# Minibinder swaps against an Arsenicicoccus VapC toxin

The target is a type II toxin-antitoxin system VapC family toxin from Arsenicicoccus.

Target: MNEVFVDSAVPLLAAGGAHRLRAASREVMAAVAAGSVRMHASVEMLQEFTHHRMRMGAVPEALLDARDLADMTVVHAFDLEVWQEATRLMQVSAIRGRDAVHAATALLAGFDEIISPDTDFVDVPGLRRIHPADWPAS

Starting binder: PKFRSRGEEIAYYAREREVYAPKLERALARVRKSPRPSPMAIFRLEFLASQLHMAALGHLASLRLVAEARRVLRELARR

Backbone model:
């Protein structure tokens, strides 16, 4: 089974309103749902998803969506080791904030790719950004 | 559930898939026809159906899979 690491943009775009990347993001989520790939993410992905969905709609619906997403995801903890790796990445690249947590989590989990439309993942040592519109990458 | 062999486990998931796959398909149809279909609920139902299929083929082992399918179907009935 193929495995992928994502940030929160993928499920947010897939669940959200009209956006030029919604269809591509939904294709990633559809592959996960079909069992073609196993989806990995930082727990920070779930926190971001939950936050943004709550701001966009009713709290009960947002929490149900967040639980459904969590149940489809291999979730990696945000612990001290992740924080240490994130700060190392911030020393050697332009990545900052929660994006550094996503990148550090992916690297520590053994991934060399992250699916995201976010250009902040460009130039992170050891990690290649795969744009959802280009997935699956060649 | 406790299993004495992997073959017994696979047979269990095959039987449970016969029960739950039609229920998941009906729930999917209902969600897709709703006025505001939740994309995440659709993905979750599809995910459960694929997991049951893989478990029945011996490609997945998950002790809570049938309980999760039952729980999700109950939750969607309340939405």
């Amino acid at each position: 089974m193929n495995e992928v690491f994502v940030d929160s943009a993928v499920p947010l775009l897939a669940a959200g309103g009209a956006h030029r990347l919604r269809a591509a993001s939904r294709e990633v989520m559809a592959a996960v749902a079909a069992g073609s790939v196993r989806m990995h993410a930082s727990v920070e992905m779930l926190q971001e998803f939950t936050h943004h969905r709550m701001r966009m709609g009713a709290v009960p619906e947002a929490l149900l969506d967040a639980r459904d997403l969590a149940d489809m995801t291999v979730v990696h903890a945000f612990d001290l080791e992740v924080w240490q790796e994130a700060t190392r990445l911030m020393q050697v690249s332009a990545i900052r904030g929660r994006d550094a947590v996503h990148a550090a989590t992916a690297l520590l989990a053994g991934f060399d790719e992250i699916i995201s439309p976010d250009t902040d993942f460009v130039d992170v040592p050891g990690l290649r950004r795969i744009h959802p519109a280009d997935w699956p990458a060649s | 559930p406790k299993f004495r062999s992997r073959g017994e486990e696979i047979a269990y998931y095959a039987r449970e898939r016969e029960v739950y796959a039609p229920k998941l398909e009906r729930a999917l149809a209902r969600v897709r026809k709703s006025p505001r279909p939740s994309p995440m609920a659709i993905f979750r139902l599809e995910f459960l159906a694929s997991q049951l299929h893989m478990a029945a083929l011996g490609h997945l082992a998950s002790l809570r899979l049938v309980a999760e399918a039952r729980r999700v179907l109950r939750e969607l009935a309340r939405r």

All structures and binding changes here are computed predictions, not experimental observations.

## E46V/F47M

In the binder's second helix, E46 grazes target A33, while F47 packs against target A33 and M72 and shares a backbone hydrogen bond with A33. The E46V/F47M mutant shows better predicted binding and becomes the running best.

V46 rests on A33, and M47 keeps the packing without the hydrogen bond. Binder K23 and R30 gain salt bridges to target D71 and D68, which may outweigh the polar contacts lost elsewhere.

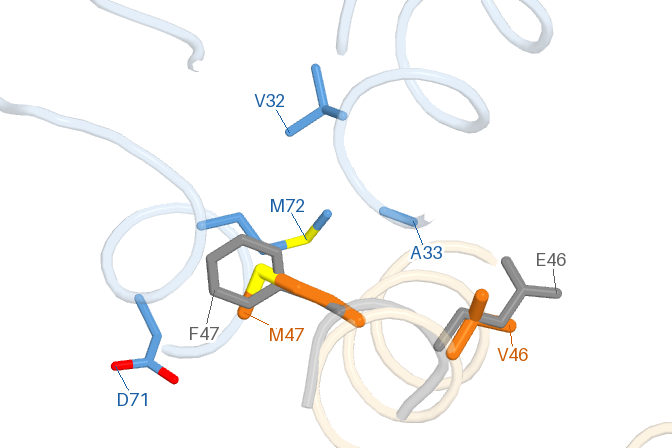
E46V/F47M near target A33 and M72, with old side chains gray, new ones orange and target residues blue. These views use one predicted model apiece and draw its polar contacts as dashes; some don't hold up in repeat predictions, and the text doesn't count them.

## K23H/M47L

Binder K23, in the first helix, pairs with target D71, and M47 lies against target A33 and M72. The K23H/M47L change sharply decreases predicted affinity.

L47 keeps the packing and restores the backbone bond, but H23 makes no lasting contact. The lost salt bridge is a plausible cause, though neither swap is tested alone.

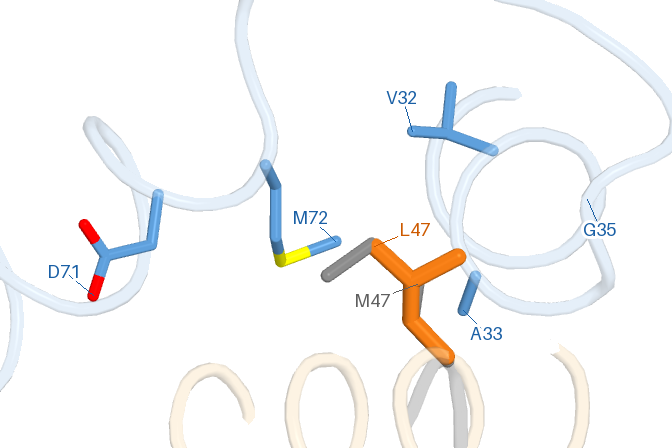
M47L beside target A33 and M72.

## R30M/P39G

Binder R30 bridges to target D68, and P39, early in the second helix, touches target A15. The R30M/P39G substitution greatly reduces predicted affinity.

The model cannot place this mutant reliably. Losing a charge pair and a rigid proline together may be responsible.

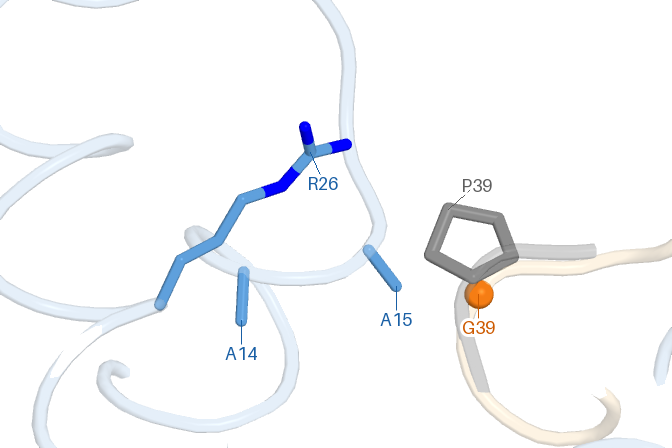
P39G, overlaid on the earlier design's pose, near target A14, A15 and R26.

## K23L/A41M

Binder K23 pairs with target D71, while A41 only brushes target D68. The K23L/A41M mutant is predicted to perform far worse than the running best.

Its placement on the target is uncertain. Leucine cannot form the salt bridge, and methionine may crowd the aspartate.

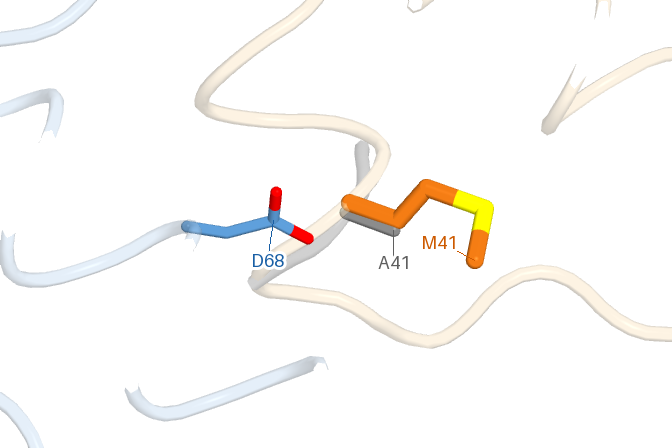
A41M beside target D68.

## R44G/V46L

Binder R44, in the second helix, lies across target D68, D71 and M72, forming salt bridges with both acids; V46 touches target A33. The R44G/V46L mutant shows poorer predicted binding.

L46 still meets A33, but G44 hardly reaches M72, and binder K23 loses its salt bridge. Glycine probably leaves this patch uncovered and may loosen the helix.

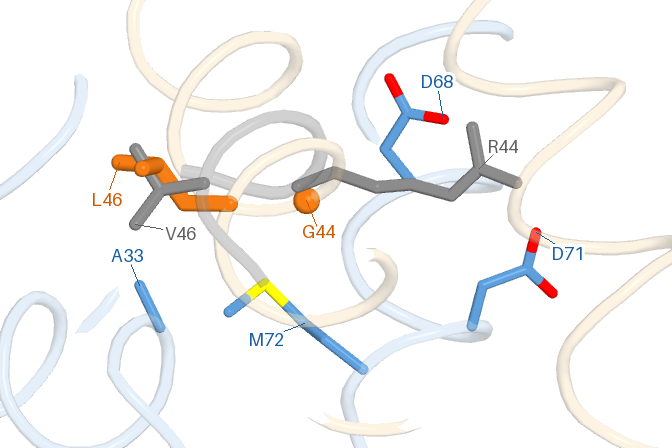
R44G/V46L with target A33, D68, D71 and M72.

## M47F

Binder M47 contacts target A33 and M72. Restoring phenylalanine increases predicted affinity, making this the running best.

The backbone bond to A33 returns, binder M40 reaches M72, and binder S50 hydrogen-bonds to the A33 backbone and touches target A34. The ring seems to seat the helix better. Since only E46V now separates this design from the start, that swap is a predicted gain in its own right.

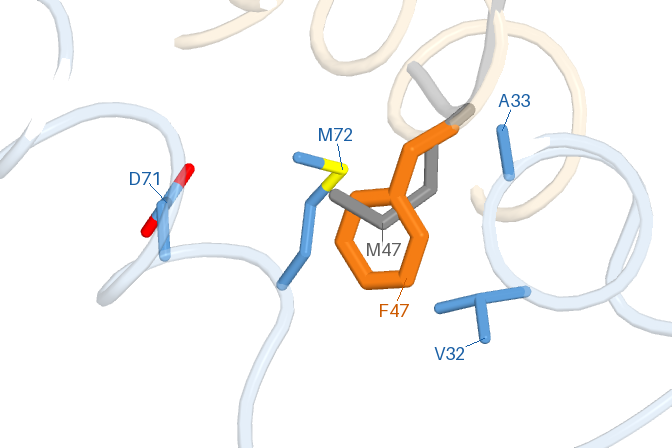
M47F beside target A33 and M72.

## F43M

Binder F43, in the second helix, spans target R26, M29, A30, A33 and M72. The F43M substitution reduces predicted affinity.

M43 touches target A14, M29 and M72 but gives up the others. A flexible chain likely covers this broad, mostly nonpolar surface less well than a ring.

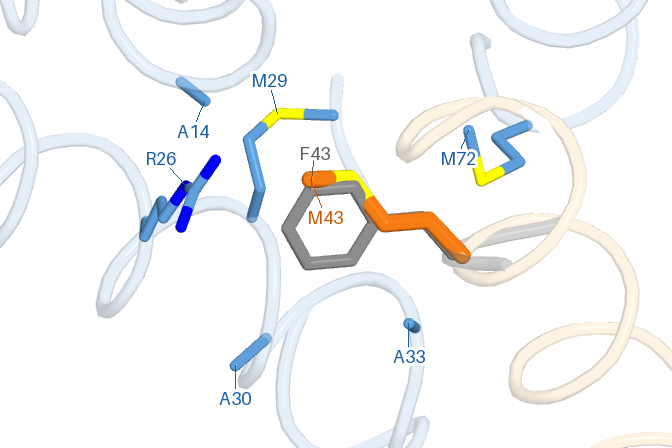
F43M among target A14, R26, M29, A30, A33 and M72.

## F47N

Binder F47 packs against target A33 and M72. The F47N mutant fares worse than the running best in the predictions.

N47 keeps those partners and the backbone bond, yet binder S50 loses its hold and K23 its salt bridge. A small polar amide probably fills this hydrophobic site poorly.

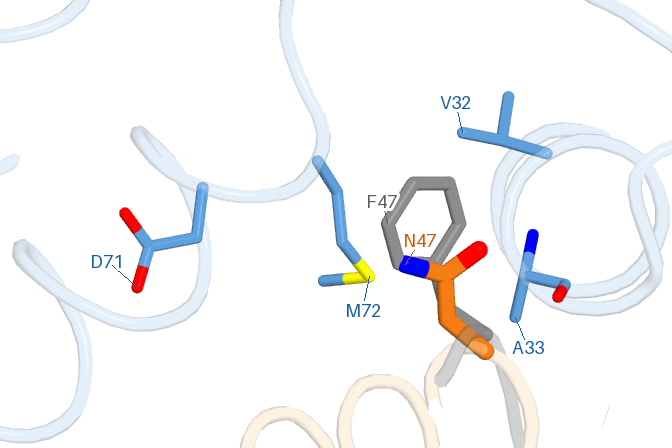
F47N beside target A33 and M72.

## R30H

Binder R30 reaches from the first helix to pair with target D68. The R30H mutant shows poorer predicted binding.

H30 merely skims target L64. Shorter and mostly uncharged, histidine seems unable to replace the salt bridge.

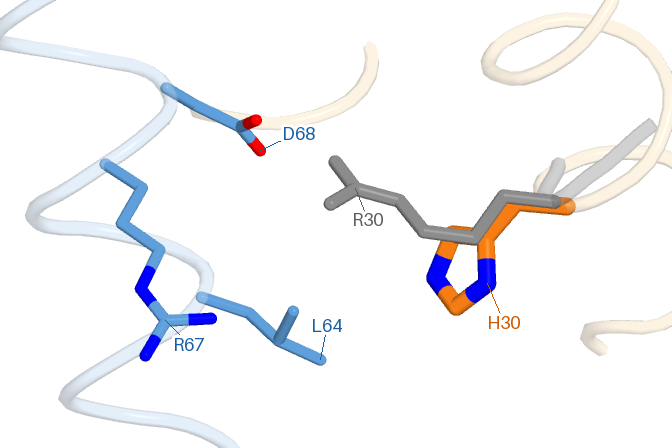
R30H near target L64, R67 and D68.

## R30M

The same binder arginine, paired with target D68, now becomes methionine. This change decreases predicted affinity.

M30 packs against target L64, but that apparently does not repay the lost charge pair. The drop is milder than with R30M/P39G, suggesting that P39G added to the cost in that earlier background.

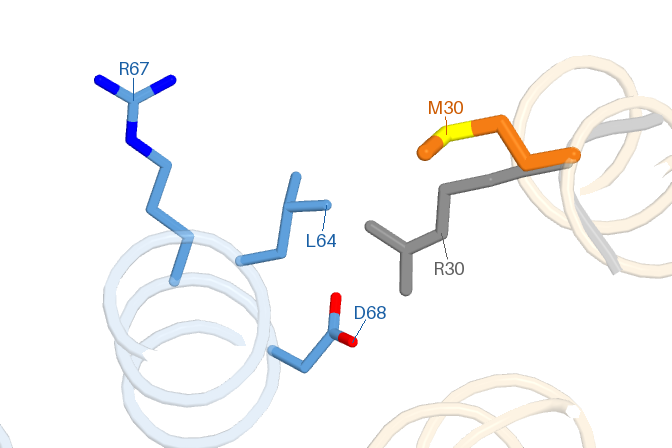
R30M near target L64, R67 and D68.

## P39W/S50M

Binder P39 lightly contacts target A14, A15 and R26. S50, farther along the helix, touches target A34 and hydrogen-bonds to the A33 backbone. The P39W/S50M substitution lowers predicted affinity.

W39 leans on target R26, and M50 keeps A34 but loses the hydrogen bond. The missing hydroxyl or the added bulk could be responsible.

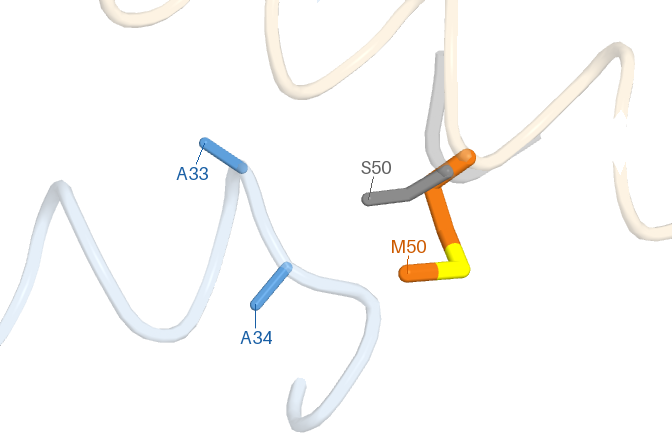
S50M beside target A33 and A34.

## F43I

Binder F43 covers target R26, M29, A30, A33 and M72. The F43I mutant is predicted to perform worse than the running best.

I43 retains only M29 and M72, while binder M40 loses some packing and F47 its backbone bond. As with methionine, hydrophobicity without the ring's breadth appears insufficient.

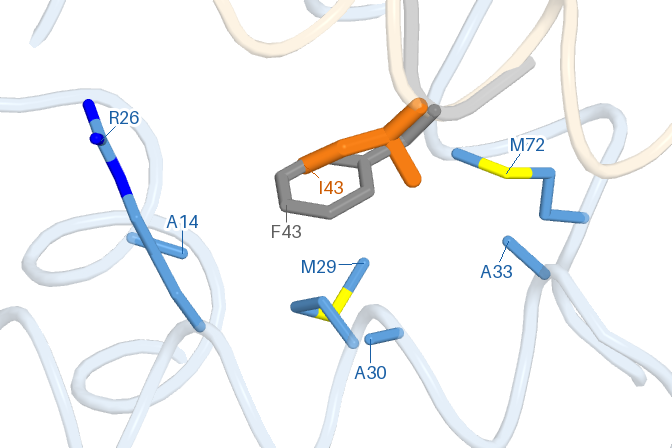
F43I among target R26, M29, A30, A33 and M72.

## R44Y

Binder R44 covers target D68, D71 and M72 and pairs with both aspartates. The R44Y mutant shows better predicted binding and becomes the running best.

Y44 covers the same residues and hydrogen-bonds to D71, against which binder K23 now also packs. Binder M40 loses touch with D68 and M72. Position 44 may not need a charge because binder K23 and R30 already serve the acids, while a ring suits M72.

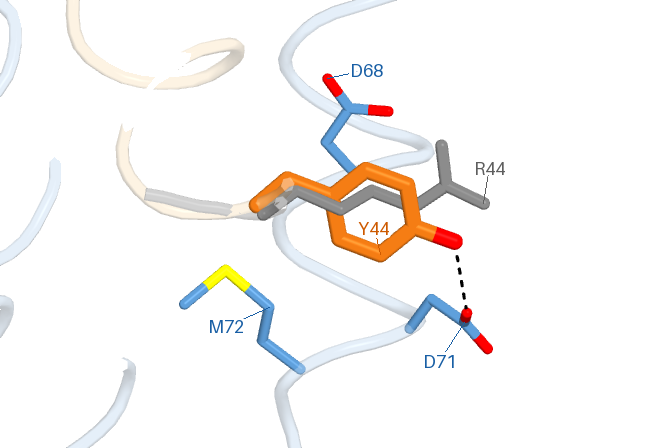
R44Y against target D68, D71 and M72.

## R36K

Binder R36 sits in a loop with no persistent target contact. The R36K change decreases predicted affinity.

K36 makes no such contact either, so the interface offers no explanation.

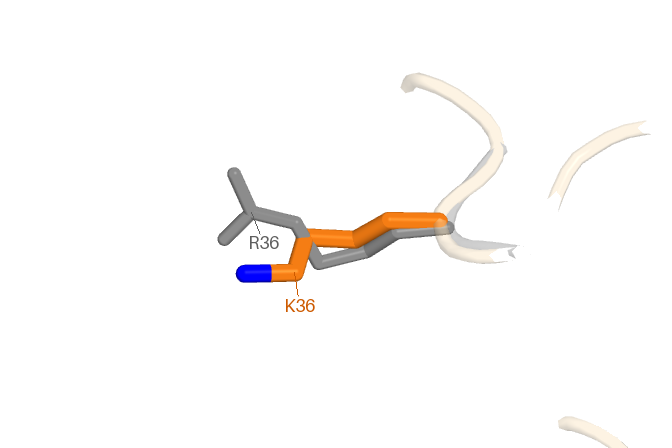
R36K, with no target residue close enough to draw.

## F43Y/F47Y

Binder F43 now touches target A14, R26, M29, A30 and M72, and F47 touches target A33 and M72. The F43Y/F47Y substitution greatly reduces predicted affinity.

Y43 trades A14 and R26 for A33, while Y47 keeps its packing and makes the backbone bond to A33. Burying a hydroxyl on this nonpolar surface may be costly, but which tyrosine matters is unresolved.

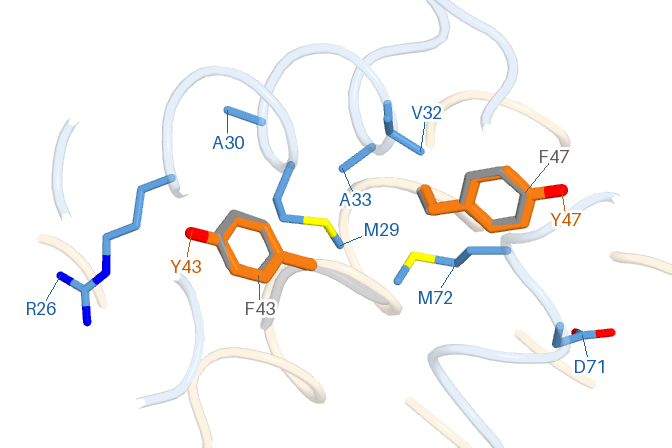
F43Y/F47Y with target R26, M29, A30, A33 and M72.

## V46Q/L60E

Binder V46 rests on target A33, and L60, in the third helix, has no regular target partner. The V46Q/L60E mutant is predicted to outperform the running best and replaces it.

Q46 only grazes A33 and E60 stays clear of the target, but binder S50 gains a hydrogen bond to the target's A34 backbone. That bond may help, though neither swap can be credited separately.

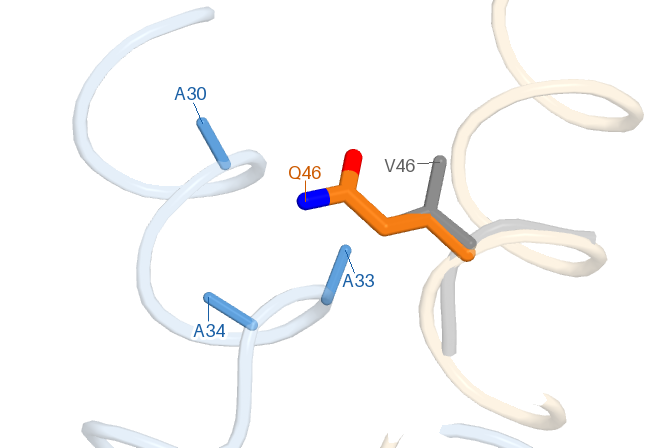
V46Q near target A30, A33 and A34.

## A29K

Binder A29, in the first helix, makes no consistent target contact. The A29K mutant shows essentially unchanged predicted binding and is not carried forward.

K29 also stays off the target, which probably explains the tolerance.

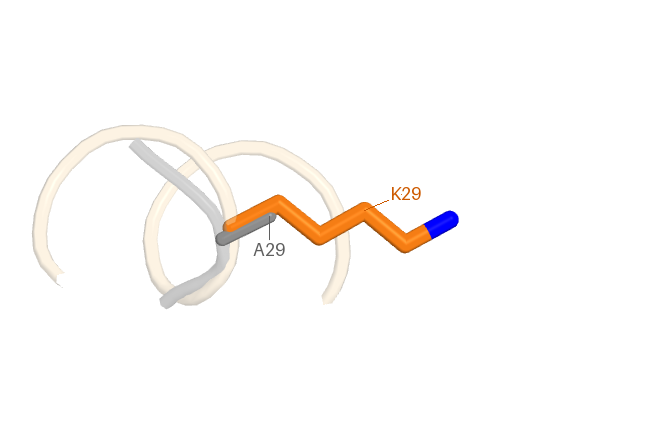
A29K, with no target residue near enough to show.

## Y44F/Q46N

Binder Y44 covers target D68, D71 and M72 and hydrogen-bonds to D71; Q46 brushes target A33. The Y44F/Q46N change decreases predicted affinity.

F44 keeps the packing and N46 settles against A33, but the bond to D71 disappears, as does the one from binder S50 to target A34. Either loss could contribute.

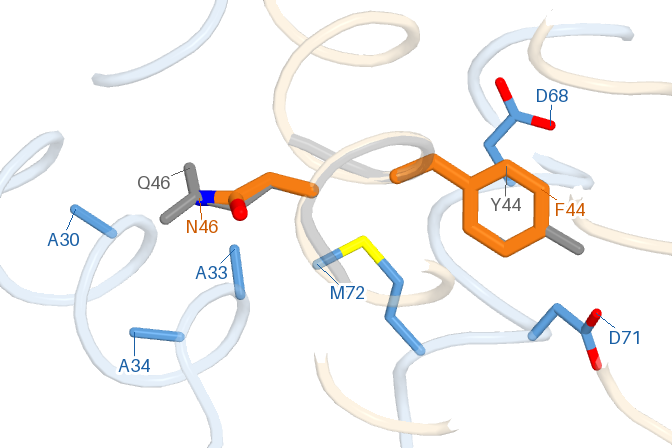
Y44F/Q46N with target A33, A34, D68, D71 and M72.

## S38A/Y44W

Binder S38, in the loop before the second helix, hydrogen-bonds to target D65, as Y44 does to target D71. The S38A/Y44W substitution sharply reduces predicted affinity.

A38 scarcely meets D65, W44 packs without bonding to D71, and binder K23 loses D71 altogether. Leaving these acids without their polar partners likely explains the drop, though the swaps are not separated.

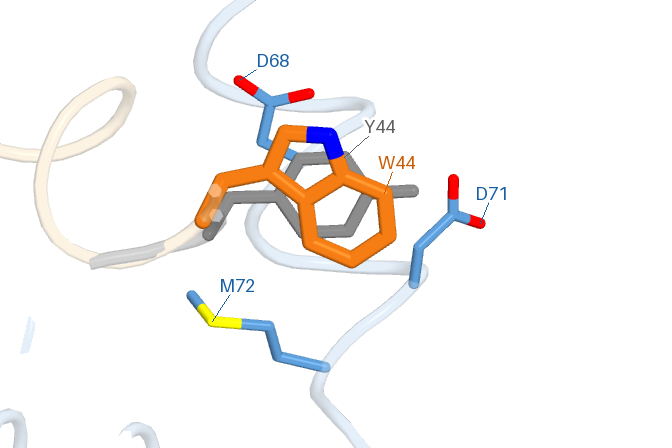
Y44W against target D68, D71 and M72.

## The final design

The best design overall is the V46Q/L60E mutant, which differs from the start by R44Y/E46Q/L60E. Its predicted binding is far better than the starting binder's, and its interface is modelled with confidence.

Final binder: PKFRSRGEEIAYYAREREVYAPKLERALARVRKSPRPSPMAIFYLQFLASQLHMAALGHEASLRLVAEARRVLRELARR

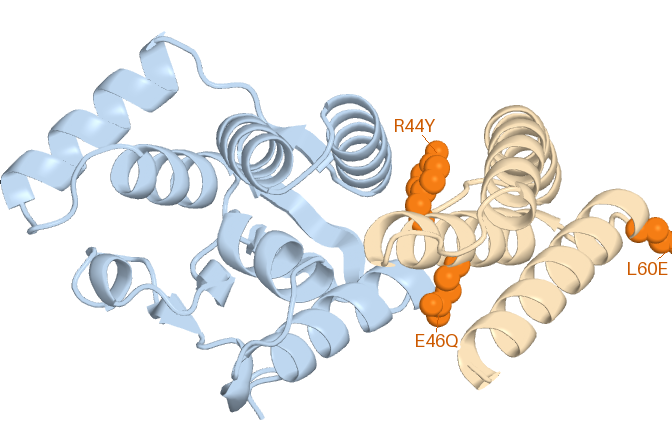
The final complex, with the target pale blue, the binder pale orange and side chains that differ from the start as orange spheres.

## What this target wants

The predictions favor a hydrophobic core on the binder's second helix. Phenylalanine suits position 43, over target R26, M29, A30 and M72, and position 47, over target A33 and M72. Binder M40, never swapped, packs against target M29, F49 and L69, and P39 touches target A15.

Beside that core, the target's acids favor polar partners: binder S38 for D65, R30 for D68, and K23 and Y44 for D71. Tyrosine at 44 offers both a ring and a hydrogen bond. Binder S50 bonds to the backbone of target A33 and A34, and position 46 does better with neutral valine or glutamine in the designs that replace the original glutamate.

The predictions argue against nonaromatic residues at binder positions 43 and 47, tyrosine at both together, and losing the charge at 30. Replacing K23, S38, P39 or S50 also looks risky, although that evidence comes only from paired swaps. Even positions away from the target need checking, as the conservative R36K lowers predicted affinity.